Fitting a nanobody to ribosomal protein eS17

Charged side chains are at home in water, so a binder that covers them must offer polar partners in return, while leucines call for nonpolar company. The helical site considered here mixes both kinds. It belongs to eS17, an archaeal protein of the small ribosomal subunit.

Target sequence: MGRVKPKYIKSLARRLLETYPDKFTDSFEENKKAVAQLADIPSKTVRNKVAGYITRLVKRLKTQEKTESAA

Starting nanobody: QVQLQESGGGLVQPGGSLRLSCAASGRTLIVFPMGWFRQAPGKGREFVASIGLFGISTDYTDSVKGRFTISRDNAKNTMYLQMNNLKPEDTATYYCARSTSLRPSRNEESYGHWGQGTQVTVSS

Computed backbone of the complex, before any changes:
């Protein structure tokens, strides 16, 4: 249960990933730094949640790409 | 394997409208950037519009700006091209395509999966 609405976190994450697709990876630590540099988000908790969701999105996309290549 | 199928083409009078759809078949998700291209007889295939992963970023060739709108519904695995105020020069076979990377592009070589095309004819 988040203290911030999940849709808010997801919306920020999708915007950042779509706007800067080459700035994000499947590494949470790298994505935390990228979120802090690319967005004006004062709350560390919100930044970490956004970075976490971006990390999940990138991992899901890499898994889908791998599945399509294996076909 | 990604399979794309366009629909919604047809014959329309100048000034009319059409809405093209591009659906992925099977279990394949279209979660990558997508594009619309078109090819008129005797001409090369040209970029029309592109859309980012979630539909936030869009791009259009100059000749269609203000008349065409690209959109996507990822839940339905479908991309759309709303074409308004159609002109005879819009007559072409329209192709949808999916990018091989997460960055949208105007370059057809950046797209690895293509539909079979749908004909749009604007008769004067």
């Amino acid at each position: 249960m988040g203290r911030v609405k999940p849709k808010y976190i997801k919306s920020l994450a999708r915007r950042l990933l779509e706007t800067y697709p080459d700035k994000f990876t499947d590494s949470f630590e790298e994505n935390k730094k990228a979120v802090a540099q690319l967005a004006d988000i004062p709350s560390k908790t919100v930044r970490n949640k956004v970075a976490g969701y971006i990390t999940r999105l990138v991992k899901r996309l890499k898994t889908q790409e791998k599945t399509e290549s294996a076909a | 394997q990604v399979q794309l199928q366009e629909s919604g083409g047809g014959l329309v009078q100048p000034g009319g409208s059409l809405r093209l759809s591009c659906a992925a078949s099977g279990r394949t998700l279209i979660v990558f950037p997508m594009g619309w291209f078109r090819q008129a007889p005797g001409k090369g295939r040209e970029f029309v519009a592109s859309i980012g992963l979630f539909g936030i970023s869009t791009d259009y060739t100059d000749s269609v700006k203000g008349r065409f709108t690209i959109s996507r519904d990822n839940a339905k695995n479908t991309m759309y091209l709303q074409m308004n105020n159609l002109k005879p020069e819009d007559t072409a076979t329209y192709y949808c395509a999916r990018s091989t990377s997460l960055r949208p592009s105007r370059n057809e070589e950046s797209y690895g999966h293509w539909g079979q095309g749908t004909q749009v004819t604007v008769s004067s």

All structures and changes in binding here are predicted, not measured. Residues are numbered sequentially along each chain, not by an antibody scheme. Each step is compared with the parent sequence, the best design so far, which stays unchanged unless a replacement is said to be kept. Replacements are always in the nanobody's binding loops, CDR1 to CDR3.

What does threonine in place of Ser57, in CDR2, do?

Prediction: The variant is expected to be a stronger binder. Serine rests against the target's Glu18 and hydrogen-bonds to it through the backbone. Threonine does the same and adds a hydrogen bond, perhaps because its branched side chain holds the hydroxyl in position. The binder's Leu53 also settles against Glu18, although its Leu29 loses a backbone hydrogen bond to the target's Gln64. Thr57 is kept.

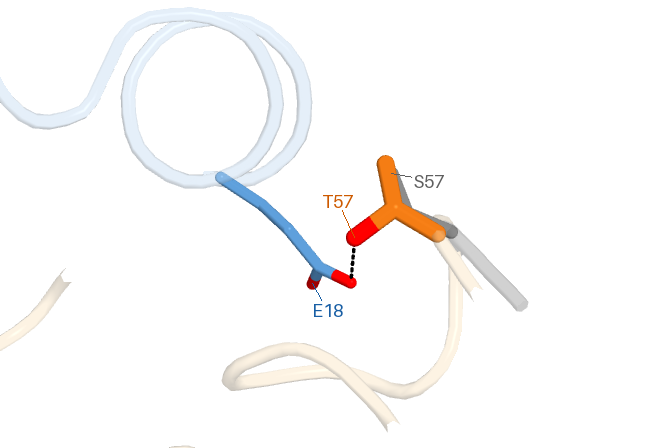
Threonine (orange) in place of Ser57 (gray), beside the target's Glu18 (blue). Throughout, dashed lines are the polar contacts of just the one model drawn; only those that persist from model to model count as bonds in the text.

What about tyrosine in place of Thr57, with leucine in place of Arg103 in CDR3?

Prediction: This design is predicted to bind far worse. Tyrosine retains only the backbone hydrogen bond to the target's Glu18. Leucine touches the target's Pro21 but cannot reproduce arginine's salt bridge to Asp22. Each replacement removes a polar interaction, so either could be responsible.

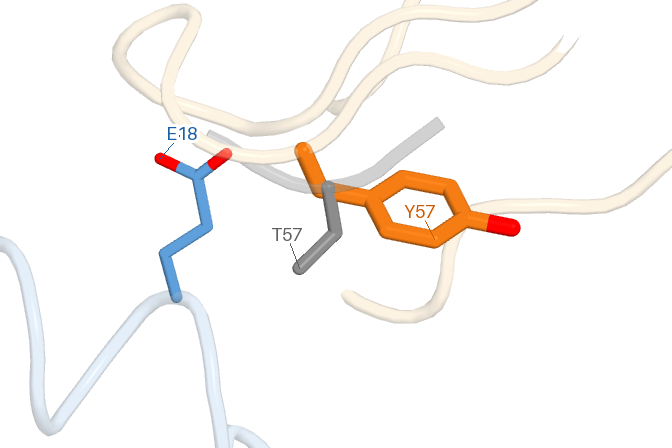
Tyrosine in place of Thr57, with the target's Glu18.

How does CDR1 respond to arginine in place of both Thr28 and Phe32?

Prediction: A weaker binder is expected. Position 28 only grazes the target's Gln64, before and after. Phe32 lies against the target's Leu61 and Glu65, whereas Arg32 merely brushes that region, and the binder's Arg98 loses its salt bridge to Glu65. The added charges seem to find no firm partner.

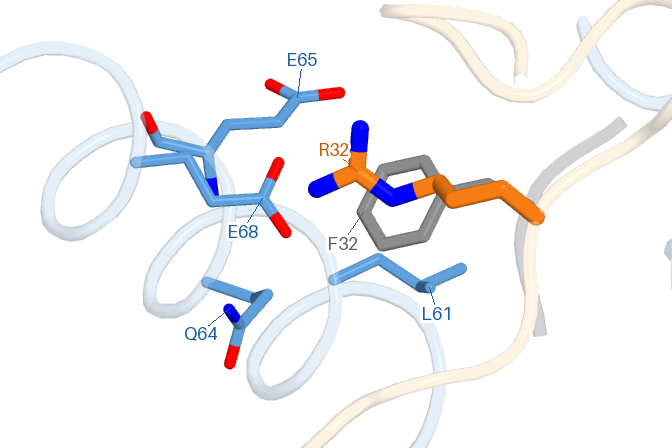
Arginine in place of Phe32, with the target's Leu61, Gln64, Glu65 and Glu68.

And lysine in place of Phe32, on its own?

Prediction: It is predicted to bind worse. Lysine forms a salt bridge with the target's Glu65 but gives up the ring's contact with Leu61. The binder's Arg98, Thr100 and His113 all lose their interactions with Glu65, so the new bridge probably costs more than it brings in this setting.

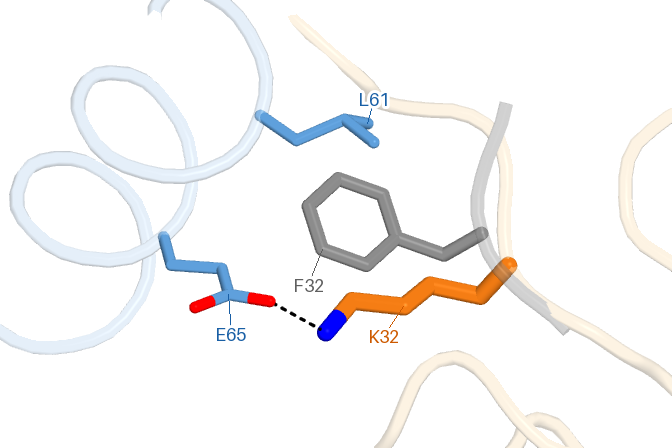
Lysine in place of Phe32, with the target's Leu61 and Glu65.

What follows from aspartate in place of Gly52 and lysine in place of Gly55, both in CDR2?

Prediction: The result is expected to be a much weaker binder. In the parent sequence, Gly52 lies at the edge of the target's Glu18 and Gly55 bonds to it through the backbone. The variant has no reliable modelled position on the target. Crowding of the loop or repulsion between aspartate and Glu18 is plausible, but neither can be confirmed.

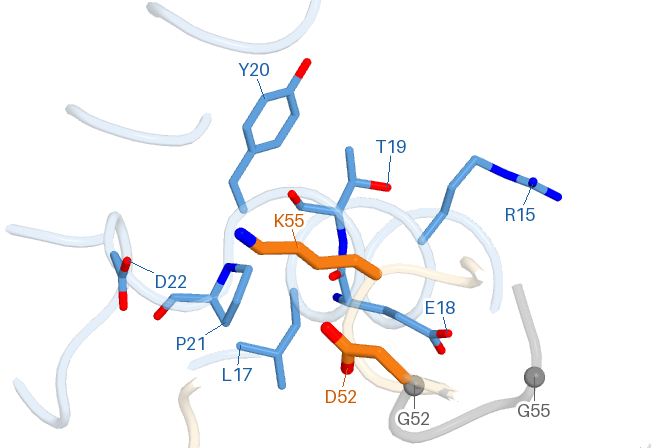
Aspartate and lysine in place of Gly52 and Gly55, overlaid on the parent pose near the target's Glu18 and its neighbors.

Suppose there is threonine in place of Phe32 and serine in place of Arg98, in CDR3?

Prediction: This pair is predicted to bind much worse. Neither short side chain keeps a lasting contact with the target. Phenylalanine's packing disappears along with arginine's salt bridges to the target's Glu65 and Glu68, which suggests that the new residues lack the reach to hold this helix.

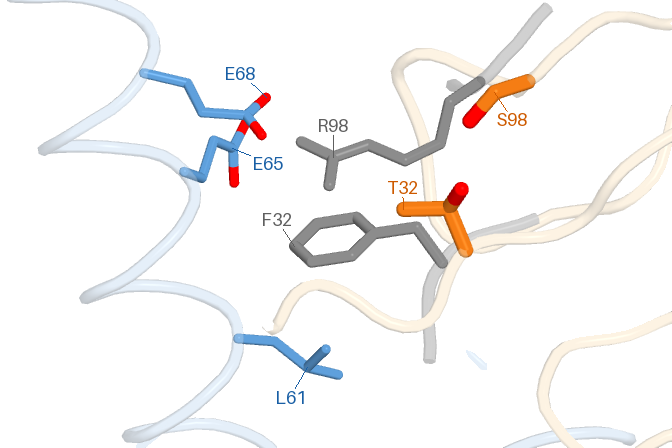
Threonine and serine in place of Phe32 and Arg98, with the target's Leu61, Glu65 and Glu68.

What happens with isoleucine in place of Thr28 and leucine in place of CDR2's Ile56?

Prediction: The design is expected to be a weaker binder. Ile28 is as peripheral as threonine, and Leu56 preserves isoleucine's contacts with the target's Arg15 and Glu18. CDR3 lets go of the target's Glu65, but the contacts at the replaced positions do not explain why.

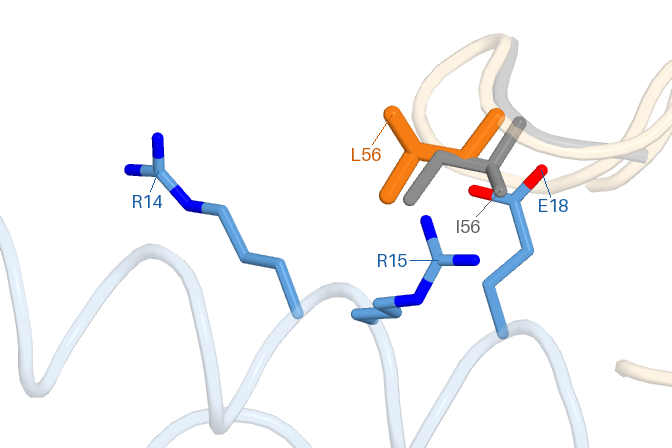
Leucine in place of Ile56, with the target's Arg14, Arg15 and Glu18.

How does isoleucine in place of Leu53, in CDR2, fare?

Prediction: It is predicted to bind worse. Leucine nestles against the target's Leu17 and Glu18, with a backbone hydrogen bond to the latter. Isoleucine only skims Glu18 and Leu61, and CDR3 again releases Glu65. Branching nearer the backbone may fit poorly in this parent's arrangement.

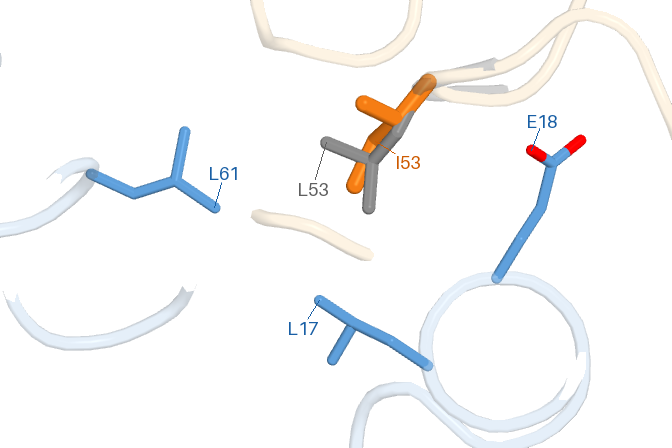
Isoleucine in place of Leu53, with the target's Leu17, Glu18 and Leu61.

What comes of arginine in place of Gly55 and histidine in place of Arg98?

Prediction: A far weaker binder is expected. No dependable pose emerges, so the new contacts are unknown. Arginine brings bulk to the loop that holds the target's Glu18, while histidine, shorter and mostly uncharged, is an unlikely substitute in the salt bridges to Glu65 and Glu68. Either could matter.

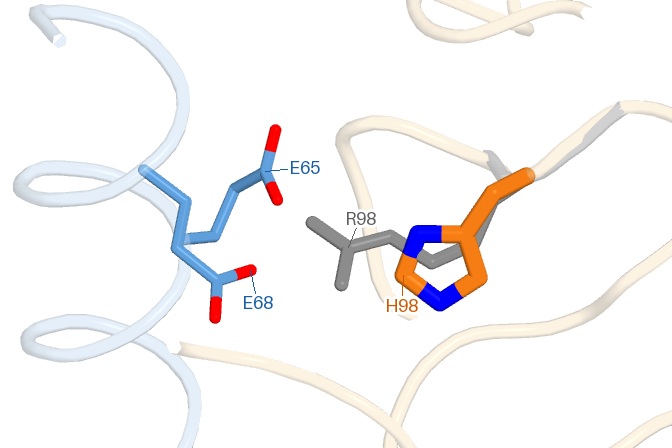
Histidine in place of Arg98, overlaid on the parent pose with the target's Glu65 and Glu68.

What about arginine in place of Phe32 together with leucine in place of CDR2's Phe54?

Prediction: This variant is predicted to bind far worse. Its placement on the target is uncertain. The parent's Phe54 lies against the target's Arg14 and Glu18, and Phe32 against Leu61 and Glu65, so removing these rings may loosen both ends of the interface.

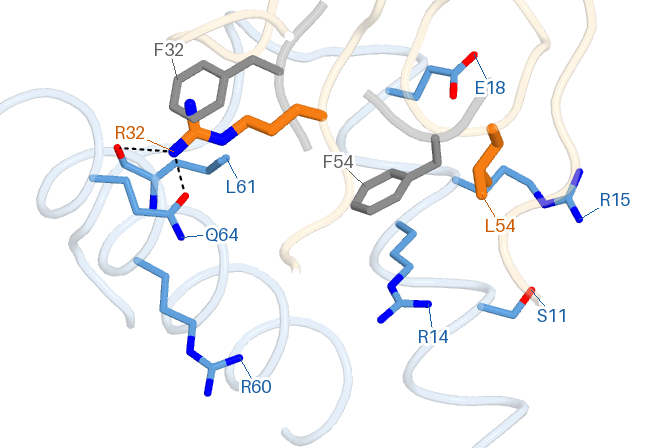
Arginine and leucine in place of Phe32 and Phe54, with target residues including Arg14, Glu18 and Leu61.

What is the effect of tyrosine in place of Phe54 and serine in place of Thr57?

Prediction: The design is expected to be a much weaker binder. It too lacks a trustworthy pose. Serine undoes the gain of the first step, but the starting design docks with serine there, so suspicion also falls on tyrosine. Its hydroxyl may be hard to accommodate near the target's Leu17 and Leu57.

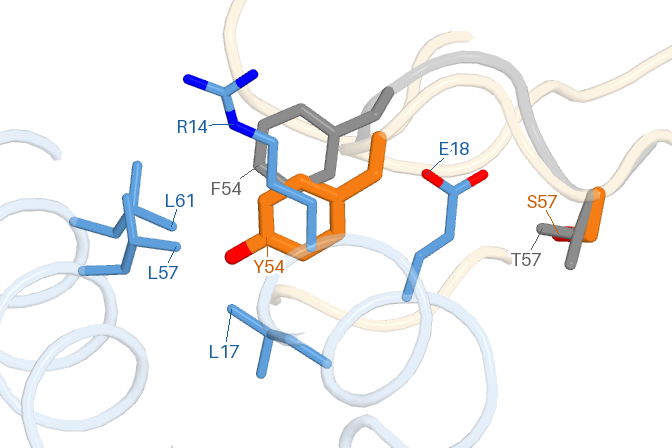
Tyrosine and serine in place of Phe54 and Thr57, overlaid on the parent pose with the target's Arg14, Leu17, Glu18, Leu57 and Leu61.

How do leucine in place of Phe32 and serine in place of Gly55 perform?

Prediction: They are predicted to make the nanobody bind worse. Ser55 preserves the backbone hydrogen bond to the target's Glu18, and the binder's Phe54 gains contact with Leu17 and Leu57. Leu32, however, makes no persistent contact, and CDR3 loses Glu65. The visible losses lie around position 32, though that replacement is not tested alone.

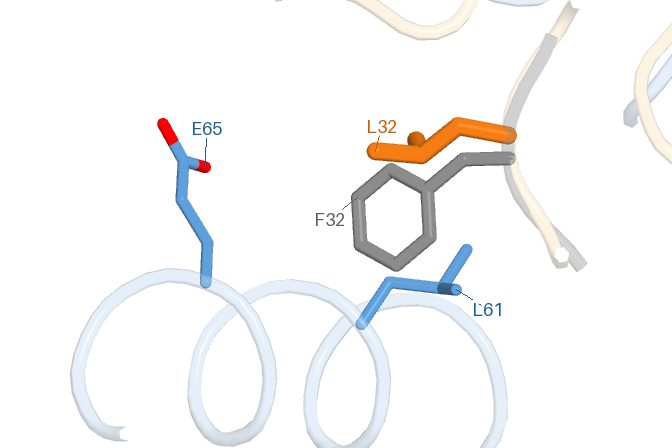
Leucine in place of Phe32, with the target's Leu61 and Glu65.

What does lysine in place of Arg98 do?

Prediction: A weaker binder is expected. Lysine keeps the salt bridge to the target's Glu68 but not the one to Glu65, which the binder's Thr100 and His113 also release. New contacts from its Leu29 and Phe54 do not compensate. Arginine's broad charged tip probably spans the neighboring glutamates better.

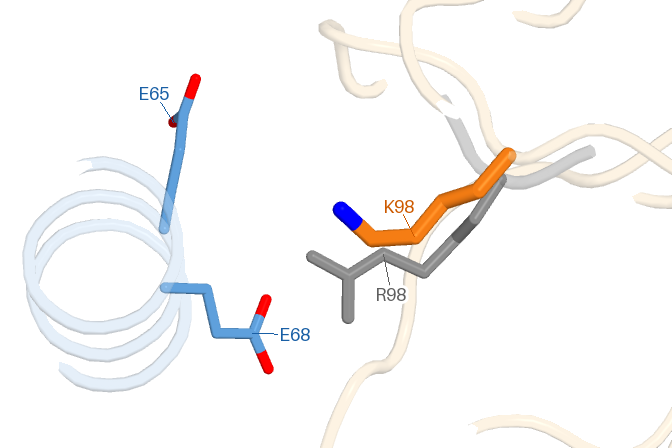
Lysine in place of Arg98, with the target's Glu65 and Glu68.

What happens in CDR1 with serine in place of Ile30 and lysine in place of Phe32?

Prediction: This design is predicted to bind better. Ile30 has no stable contact, whereas serine sits against the target's Gln64 and Glu65 and hydrogen-bonds to Glu68 through backbone and side chain. Lys32 takes over the Glu65 salt bridge from the binder's Arg98. The binder's Thr28 now reaches the target's Thr67, while Leu53 slips away from Leu17 and Glu18. Because Lys32 alone is unfavorable, Ser30 appears to make the difference, alone or in partnership with it. Both are kept.

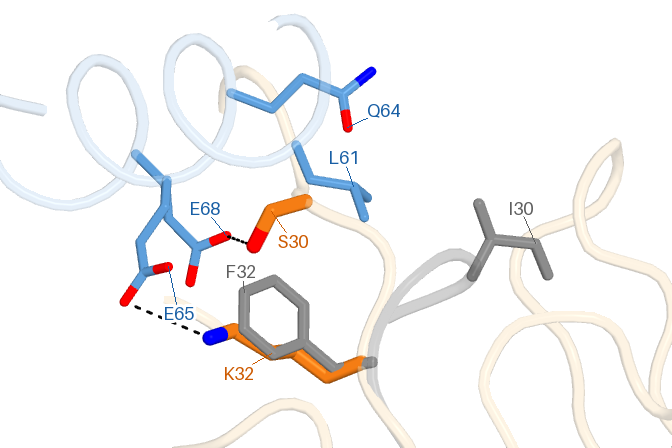
Serine and lysine in place of Ile30 and Phe32, with the old binder overlaid on the new pose beside the target's Leu61, Gln64, Glu65 and Glu68.

What about valine in place of CDR1's Leu29 and isoleucine in place of Leu53?

Prediction: The variant is expected to be a stronger binder. Position 29 stays at the fringe of the interface. Leu53 now only brushes the target, and isoleucine restores packing against Glu18. The same replacement was unfavorable earlier, so its value may depend on the altered pose, or valine may supply the gain indirectly. Both are kept.

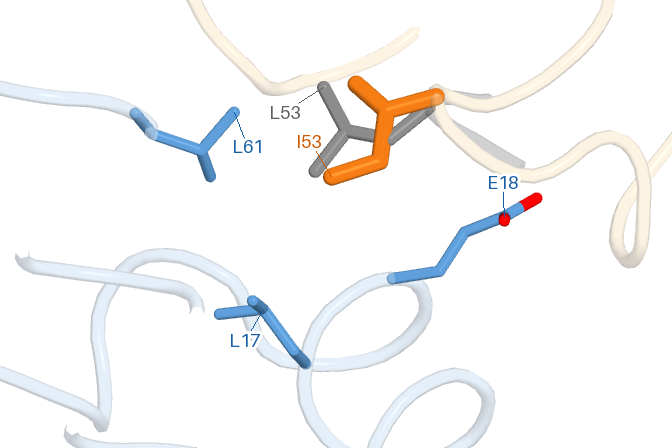
Isoleucine in place of Leu53, with the target's Leu17, Glu18 and Leu61.

What follows from valine in place of Thr28 and leucine in place of Ile56?

Prediction: It is predicted to bind about as well as the parent sequence. Valine keeps threonine's contact with the target's Thr67 and also touches Glu68. Leucine matches isoleucine against Arg14, Arg15 and Glu18. These similarly sized side chains seem to do much the same job, and neither is kept.

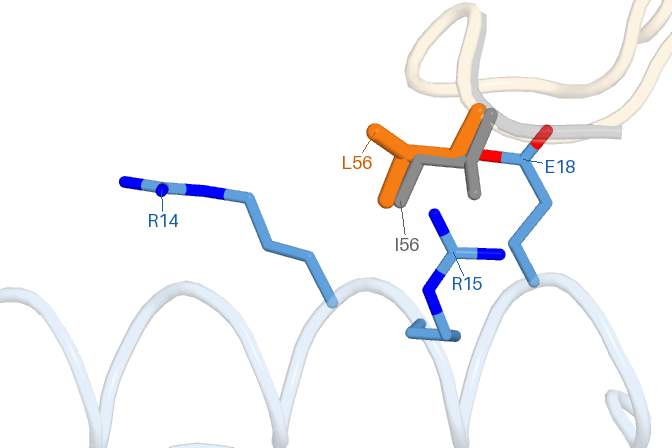
Leucine in place of Ile56, with the target's Arg14, Arg15 and Glu18.

The best design carries Val29, Ser30, Lys32, Ile53 and Thr57. It is predicted to bind far better than the starting nanobody, with a confidently modelled interface.

Final nanobody: QVQLQESGGGLVQPGGSLRLSCAASGRTVSVKPMGWFRQAPGKGREFVASIGIFGITTDYTDSVKGRFTISRDNAKNTMYLQMNNLKPEDTATYYCARSTSLRPSRNEESYGHWGQGTQVTVSS

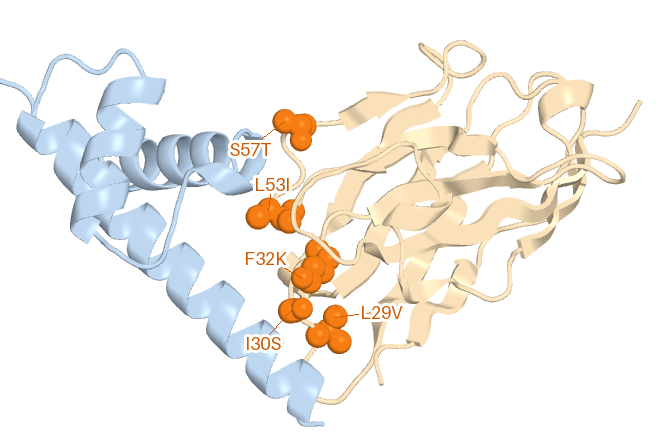
The final complex, with the target pale blue, the binder pale orange and side chains that differ from the start as orange spheres.

The predictions favor a binder that gives this target's acidic residues well-placed partners. Around the target's Glu18, that means backbone hydrogen bonds from binder positions 54 to 57, with a small branched hydroxyl side chain at 57. The binder's Phe54 covers the target's Arg14, Leu17 and Leu57, flanked by aliphatic side chains at 53 and 56. For the target's Glu65 and Glu68, the favored partners are Arg98 and the combination of Ser30 with Lys32, while the binder's Arg103 pairs with the target's Asp22.

They argue against shortening Arg98 or exchanging Phe32 without support from position 30. Bulky or charged residues at the CDR2 glycines, and the loss of Phe54 or Arg103, also look risky, though these appear only in paired replacements. Above all, the predictions favor judging a replacement in its setting, since Lys32 and Ile53 each fare poorly alone yet belong to the best design.